# Side-chain swaps in a minibinder against a DUF4367 domain-containing protein

Target, a DUF4367 domain-containing protein from Faecalibacterium: IEMQLTYQMDGEPLEQLPNGYSDHYVPDGFERDYERGYDNEISFLHAYVDANDKSIFYYVDCSVIQDYGQIETFDNEHTVYERIKVGTADATLGTNNSGGRTGYVLVWEKDGISHTIIGKISREELLRIAESIS

Starting binder: MIVYVRAWLFDGELFEFVFNLEEDTFDEEVAEEVIEATEDILEAEGVDPDEILYYKLRSPKPGVRKIIFR

Backbone model:
């Protein structure tokens, strides 16, 4: 293990996601895959697949931060990380070129909610999806 | 305790697992145990653990919240 970070919760915990909280932008050509994921009061996982190439997909994962254990591990051999902004929030962006098509993982916390986007979409589209979440 | 696992591969494929362990505190030792178990299951299904981009492990029990680059 080369490096470890501990997230710090900012503000008071939420009991549930705000009403209507979701991603609001879907890149052209992607369709929601309702056979994958879930949606409840404290979290959602939304899966999207390219209509013309089912091997191209992305996920949006949001959860209320609660007093429970969570450990996330990221590949550090094939993925390059940088700190970026999603709106005013600090975020970690991982870029991975293994597997023939560039993939990204983007993680950030804001207002008591943990956000993750993973997928083989352009960096521009990734950021547009991230900025659409509210 | 119950531990939920999501493992994302470099090709974008997602695998999900649920473990029920005797431990009642979620920490790095528990996480390592769960990751090893997940990798054993994936290997048995023909998935190379070196193809995993990202694990997210979560438990409803109190415990640490960490990000590890490995």
């Amino acid at each position: 293990i080369e490096m470890q970070l501990t997230y710090q919760m900012d503000g008071e915990p939420l009991e549930q996601l705000p009403n209507g909280y979701s991603d609001h932008y879907v890149p052209d050509g992607f369709e929601r895959d309702y056979e994958r994921g879930y949606d409840n009061e404290i979290s959602f996982l939304h899966a999207y697949v390219d209509a013309n190439d089912k091997s191209i997909f992305y996920y949006v994962d949001c959860s209320v931060i609660q007093d429970y254990g969570q450990i996330e591990t990221f590949d550090n051999e094939h993925t390059v990380y940088e700190r970026i902004k999603v709106g005013t929030a600090d975020a970690t962006l991982g870029t991975n070129n293994s597997g023939g098509r560039t993939g990204y993982v983007l993680v950030w916390e804001k207002d008591g909610i943990s956000h993750t986007i993973i997928g083989k979409i352009s960096r521009e589209e990734l950021l547009r999806i991230a900025e659409s979440i509210s | 305790m119950i531990v939920y696992v999501r493992a994302w591969l470099f090709d974008g494929e997602l695998f999900e697992f649920v473990f029920n362990l005797e431990e009642d505190t979620f920490d790095e030792e528990v996480a390592e145990e769960v990751i090893e178990a997940t990798e054993d299951i994936l290997e048995a299904e023909g998935v190379d653990p070196d193809e995993i981009l990202y694990y997210k492990l979560r438990s409803p029990k109190p415990g640490v919240r960490k990000i590890i680059f490995r």

All structures here, and all verdicts on whether a swap helps, harms or preserves binding, are computed rather than measured.

## Variant 1: R58M

Is the binder with R58M predicted to hold the target more tightly than the starting design does?

Result: No, about as tightly, so the starting design remains the current lead. On the binder's strand 3, arginine rests against target Y68, whereas methionine touches target Q70. One contact may simply compensate for the other.

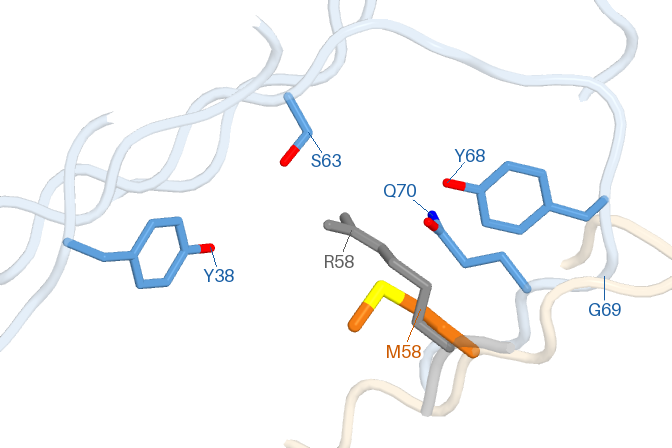
R58M near target Y68 and Q70, with the old side chain gray, the new one orange and target residues blue. Throughout, dashed lines are the polar contacts of just the one model drawn; a bond that most other predictions lack is treated as absent in the text.

## Variant 2: D27G

Should I expect D27G to boost binding?

Result: No, expect essentially no change, and the current lead stays. This binder loop position only grazes target I71 as either aspartate or glycine, so the acidic side chain probably contributes little.

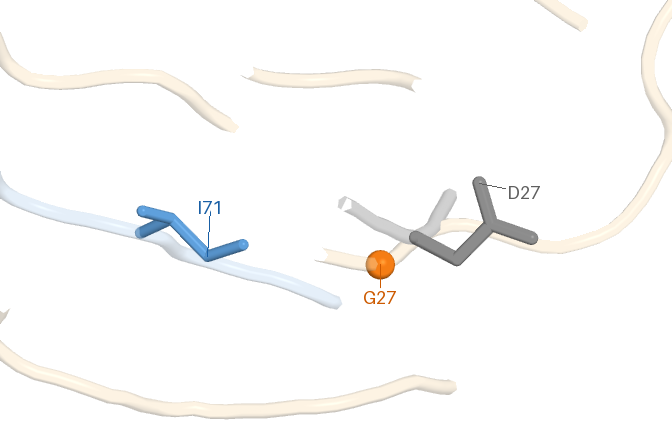
D27G beside target I71.

## Variant 3: R65Y

Does R65Y impair predicted binding?

Result: Yes, it does, and the swap is dropped. R65, on binder strand 4, lies against target Y7 and forms a salt bridge with target E109. Tyrosine keeps the Y7 contact, reaches target I65 and Q70, and hydrogen-bonds to target E72 and S114. These additions apparently cannot replace the charge pair.

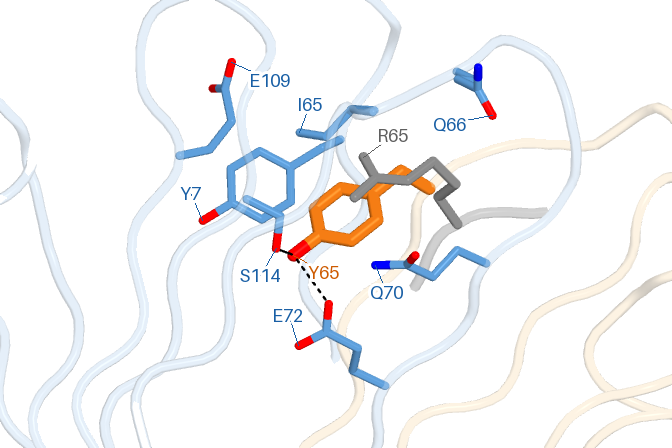
R65Y among target Y7, E72, E109 and S114.

## Variant 4: K61V

Is the K61V variant modelled to bind more tightly than the current lead?

Result: No, about as tightly, so it is not kept. Both residues hydrogen-bond from this binder loop to target G69, backbone to backbone. That bond needs no particular side chain, which likely explains the tolerance.

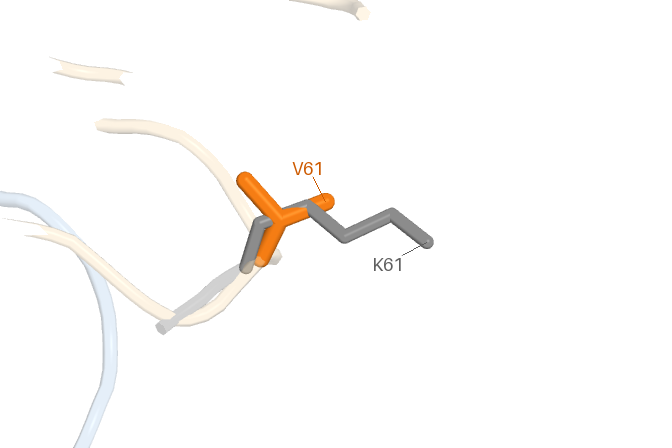
K61V, with no target residue near enough to draw.

## Variant 5: I67Q

Should I expect I67Q to strengthen binding?

Result: Yes, a boost is predicted, and this variant becomes the current lead. On binder strand 4, isoleucine pairs its backbone with target L5 and nestles against target Y7 and F74. Glutamine preserves all of this and adds hydrogen bonds to target Y7 and E72. Its amide plausibly satisfies polar groups that a hydrocarbon cannot.

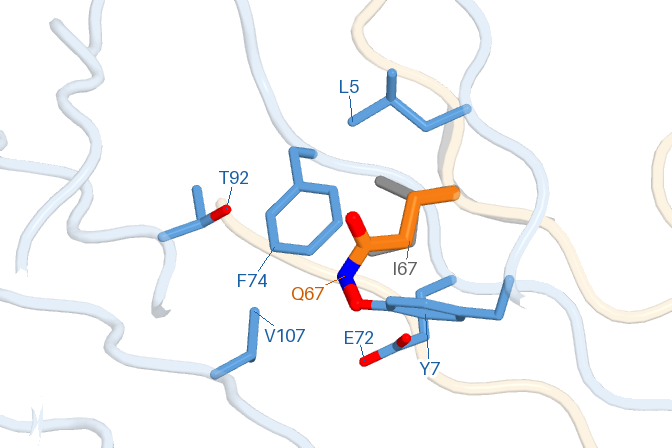
I67Q among target L5, Y7, E72 and F74.

## Variant 6: P62G

Does P62G weaken modelled binding?

Result: No, binding is predicted to stay intact, and the current lead is unchanged. This binder loop proline has no lasting target contact, and glycine only brushes target D67, Y68 and G69. Binder Q67 loses its hydrogen bond to target Y7 at no evident cost, hinting that its bond to target E72 matters more.

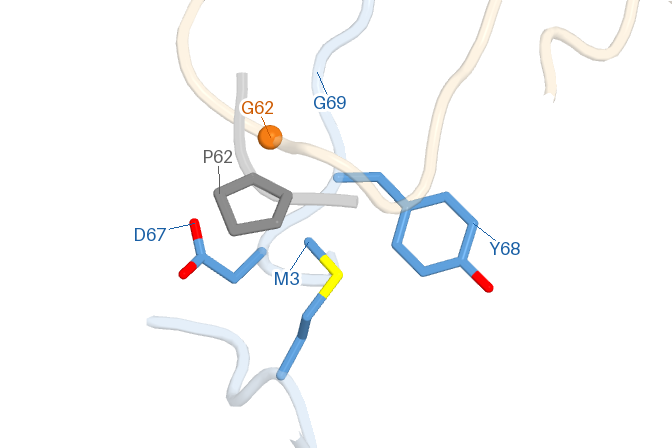
P62G near target D67, Y68 and G69.

## Variant 7: R6K, T38A, Y55I, L57Q

Is the variant with R6K, T38A, Y55I and L57Q predicted to bind more tightly than the current lead?

Result: Yes, far more tightly, and all four swaps join I67Q in the current lead. On binder strand 1, K6 retains arginine's hydrogen bond to target Y38 and salt bridge with target D61, while its packing moves from target L45 to D61. Binder position 38, in the helix, has no steady contact before or after. On strand 3, I55 and Q57 keep the backbone bonds to target T73 and I71.

Elsewhere, binder W8 now touches target D61, binder K56 hydrogen-bonds to target S114, and binder R58 to the backbone of target V64. The interface may be settling into a better fit, but no single swap can be credited.

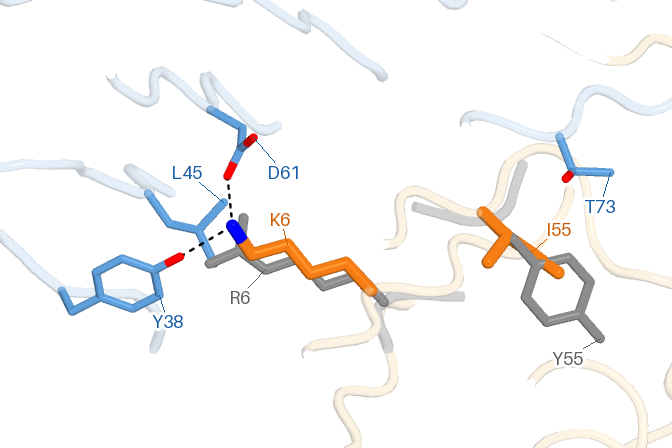
R6K and Y55I with target Y38, L45, D61 and T73.

## Variant 8: L14F

Should I expect a gain in binding from L14F?

Result: No, expect a steep decline, so leucine stays. On binder strand 2, both residues sit against target L45 and Y59, although binder W8 and R58 lose contact with target D61 and Y68, respectively. The larger ring may fit awkwardly, but the contacts do not explain so large a drop.

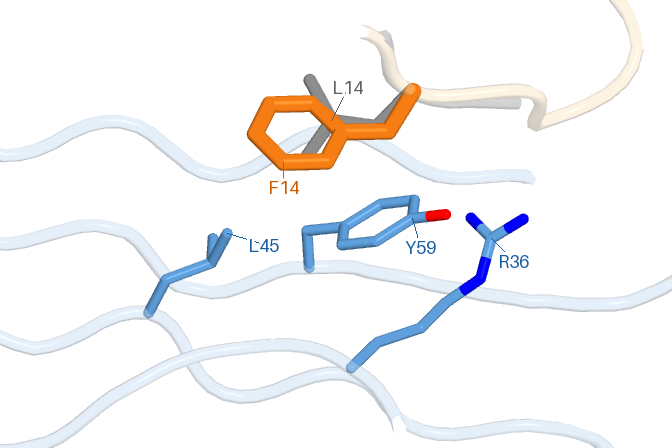
L14F beside target R36, L45 and Y59.

## Variant 9: Y54S

Is Y54S predicted to impair binding?

Result: Yes, severely, and the swap is discarded. From binder strand 3, Y54 lies against a largely hydrophobic patch that includes target F74, V105, V107 and I118, and hydrogen-bonds to target E72 and T116. Serine retains only the F74 contact. It has a hydroxyl too, but seems too short to cover the patch or reach those polar partners.

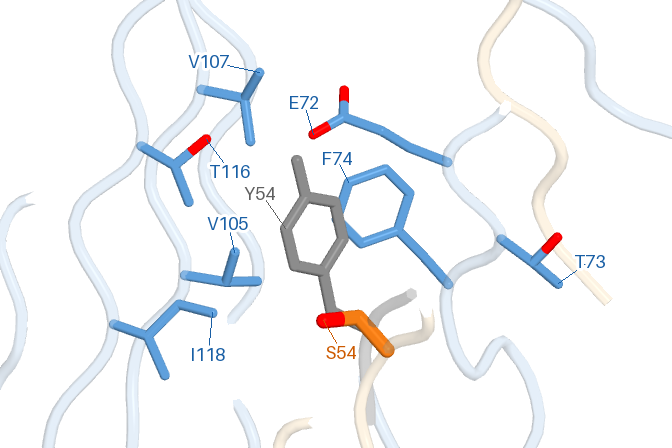
Y54S among target E72, F74, V105, V107, T116 and I118.

## Variant 10: F10Y, D11E, E28L, Y54K

Do F10Y, D11E, E28L and Y54K give tighter computed binding than the current lead has?

Result: No, far weaker, and none is kept. In a binder loop, Y10 gives up phenylalanine's contacts with target D75 and H78, while E11 gains a salt bridge with target K120. In the helix, L28 loses the hydrogen bond to target Q4. Binder K54 pairs with target E72 and bonds to target T116, but misses target V105 and V107. Losing the ring may outweigh the new charge pairs, though the swaps cannot be separated.

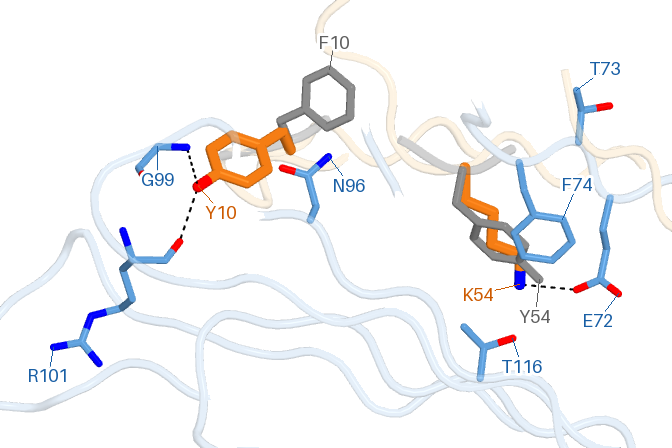
Y54K and F10Y with target E72, F74, N96 and T116.

## Variant 11: K56V

Should I expect K56V to improve binding?

Result: No, expect a decline, and the current lead stands. On binder strand 3, lysine forms a salt bridge with target D61 and a hydrogen bond with target S114. Valine makes no lasting contact, and binder Y54 also loses its bond to target T116. The site appears to reward reach and positive charge.

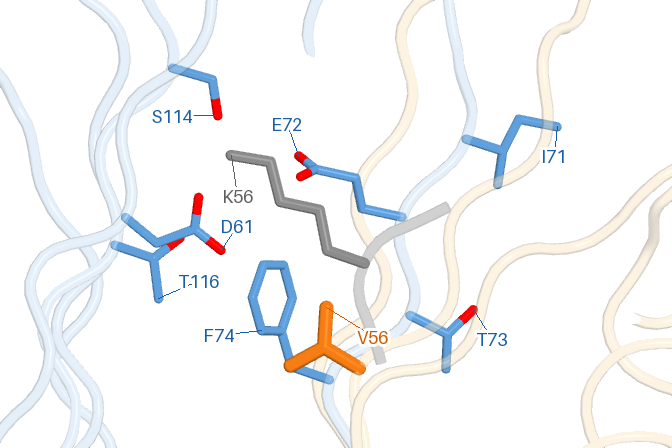
K56V near target D61, S114 and T116.

## Variant 12: E28S, Y54T, I55N, K56Q

Do E28S, Y54T, I55N and K56Q together impair modelled binding?

Result: Yes, greatly, and the set is dropped. In the binder's helix, S28 loses the bond to target Q4. On strand 3, T54 touches target F74 and bonds to the backbone of target T73, but abandons the rest of tyrosine's patch. Binder N55 keeps its backbone pairing, while Q56 trades the salt bridge with target D61 for a hydrogen bond to target E72. The earlier single swaps make positions 54 and 56 likely contributors.

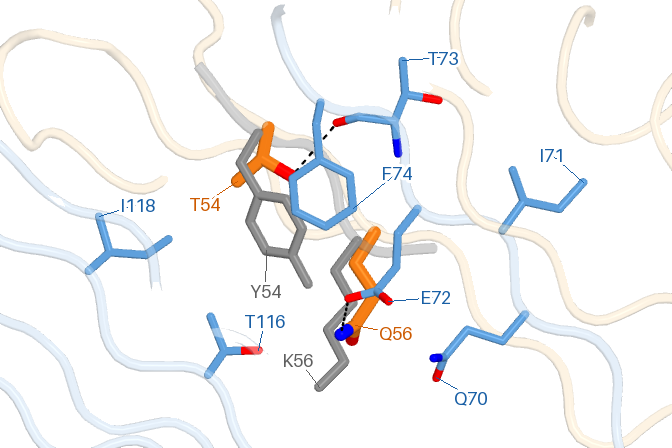
Y54T and K56Q with target Q70, E72, T73 and F74.

## Variant 13: E16S, L53P, Y54S, R70Y

Is the variant with E16S, L53P, Y54S and R70Y expected to bind more tightly than the current lead?

Result: No, much less tightly, and it is set aside. Its placement on the target is too uncertain to describe new contacts. In the current lead, E16 on strand 2 only skims the target, while L53 on strand 3 makes a backbone bond with target D75, and R70 on strand 4 with target F74 and N76. Y54S is already costly alone, and proline, lacking a backbone NH, may also disturb strand pairing.

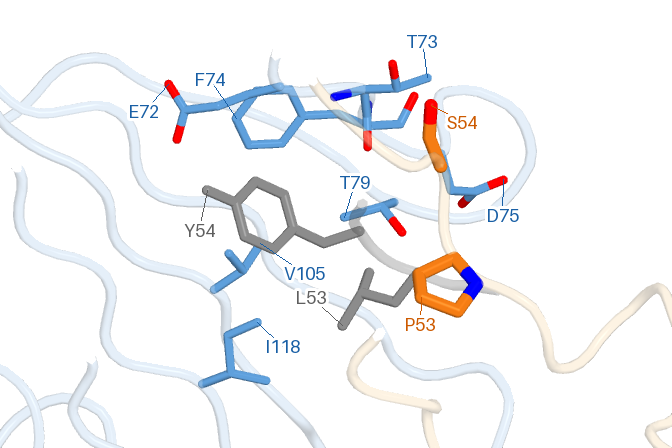
Y54S and L53P laid onto the current lead's pose, near target F74, D75, T79 and V105.

## Variant 14: L21V, Y54F, Q57M, R65S

Should I expect L21V, Y54F, Q57M and R65S to boost binding?

Result: No, expect a large decline, so none carries forward. The binder shifts on the target, and its position 21, on strand 2, remains without steady contact. Binder F54 still meets target F74, V105 and I118, but lacks the hydroxyl that bonds to target E72 and T116. Binder M57 loses the backbone bond to target I71, and S65 exchanges the salt bridge with target E109 for a backbone bond to target Y7. The hydroxyl's own share cannot be isolated.

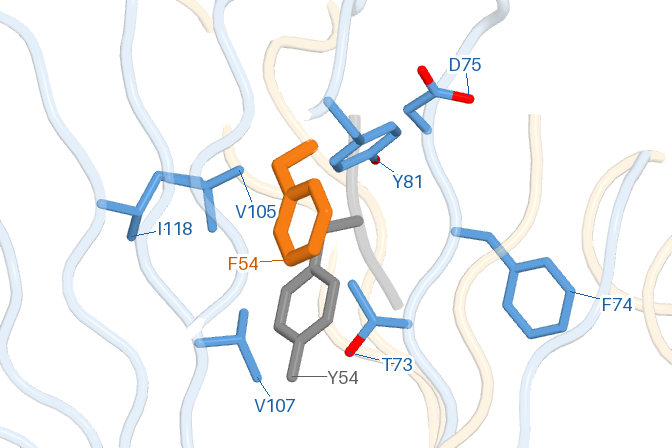
Y54F among target T73, F74, V105 and I118.

## Variant 15: L53I, K56E, R58Y, R65A

Are L53I, K56E, R58Y and R65A predicted to harm binding?

Result: Yes, heavily, and the current lead is retained. On binder strand 3, I53 keeps its backbone bond but loses touch with target T79, and Y58 lacks arginine's hydrogen bonds to target V64 and Q70. Binder E56 puts a negative charge beside target D61, and A65 cannot pair with target E109. Repulsion and lost salt bridges probably contribute, in unknown proportions.

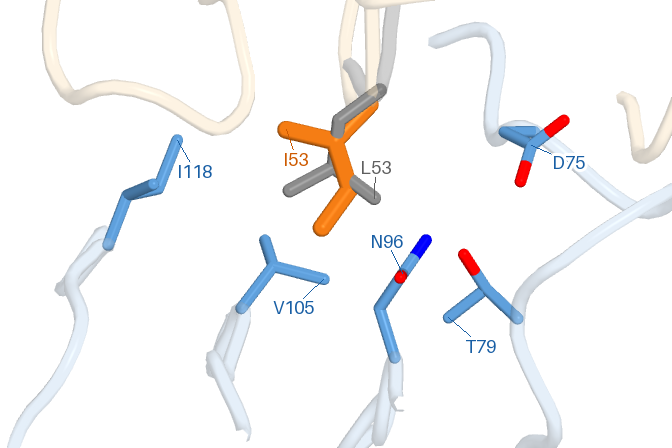
L53I near target D75, T79 and V105.

## Variant 16: I55N, R58H, R65N, K66N

Is the variant with I55N, R58H, R65N and K66N computed to bind more tightly than the current lead?

Result: No, far less tightly, and it is not adopted. On binder strand 3, N55 keeps its backbone bond, but H58 retains only packing against target Q70. On strand 4, N65 loses the salt bridge with target E109, and N66 touches target I42 but no longer pairs with the backbone of target Q70 and E72. The decline may reflect several of these losses together.

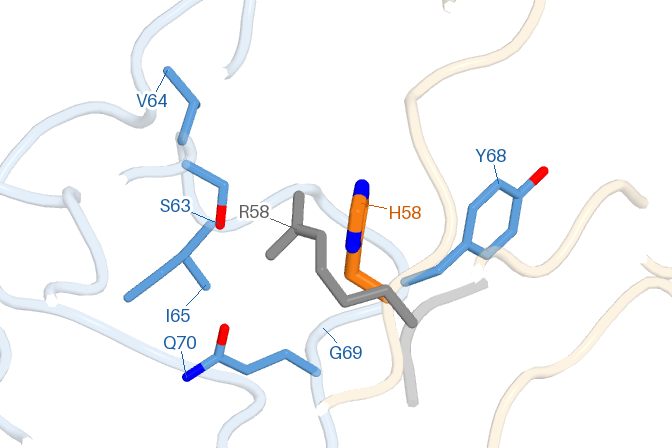
R58H near target S63, V64, Y68 and Q70.

## The resulting design and what the target wants

The best design overall is variant 7, which carries R6K, T38A, Y55I, L57Q and I67Q. It is predicted to bind far better than the start, and its interface is modelled with confidence.

Final binder: MIVYVKAWLFDGELFEFVFNLEEDTFDEEVAEEVIEAAEDILEAEGVDPDEILYIKQRSPKPGVRKQIFR

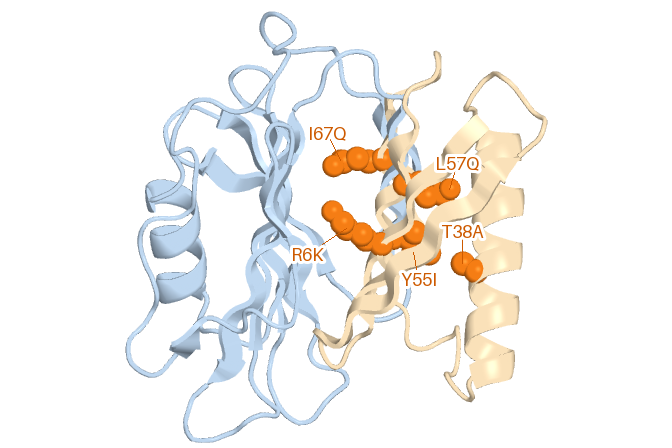
The whole final complex, with the target pale blue, the binder pale orange and side chains that differ from the start as orange spheres.

The predictions favor a binder whose strands 3 and 4 make backbone bonds along target G69 to N76, with strand 4 also pairing with target M3 and L5. On that frame, they favor tyrosine at binder position 54, covering the hydrophobic patch while bonding to target E72 and T116, and glutamine over isoleucine at 67, also beside target E72. They favor long, positive side chains at binder positions 56 and 65, facing target D61 and E109, and leucine at 14. Binder K6 and R58 add polar links, though their individual value is less clear. Binder W8, F26 and F69 supply aromatic packing that no variant tests.

The predictions argue against shrinking binder Y54, removing the charge at 56 or 65, or placing phenylalanine at 14. The swaps tried at binder loop positions 27, 61 and 62 leave expected binding about the same.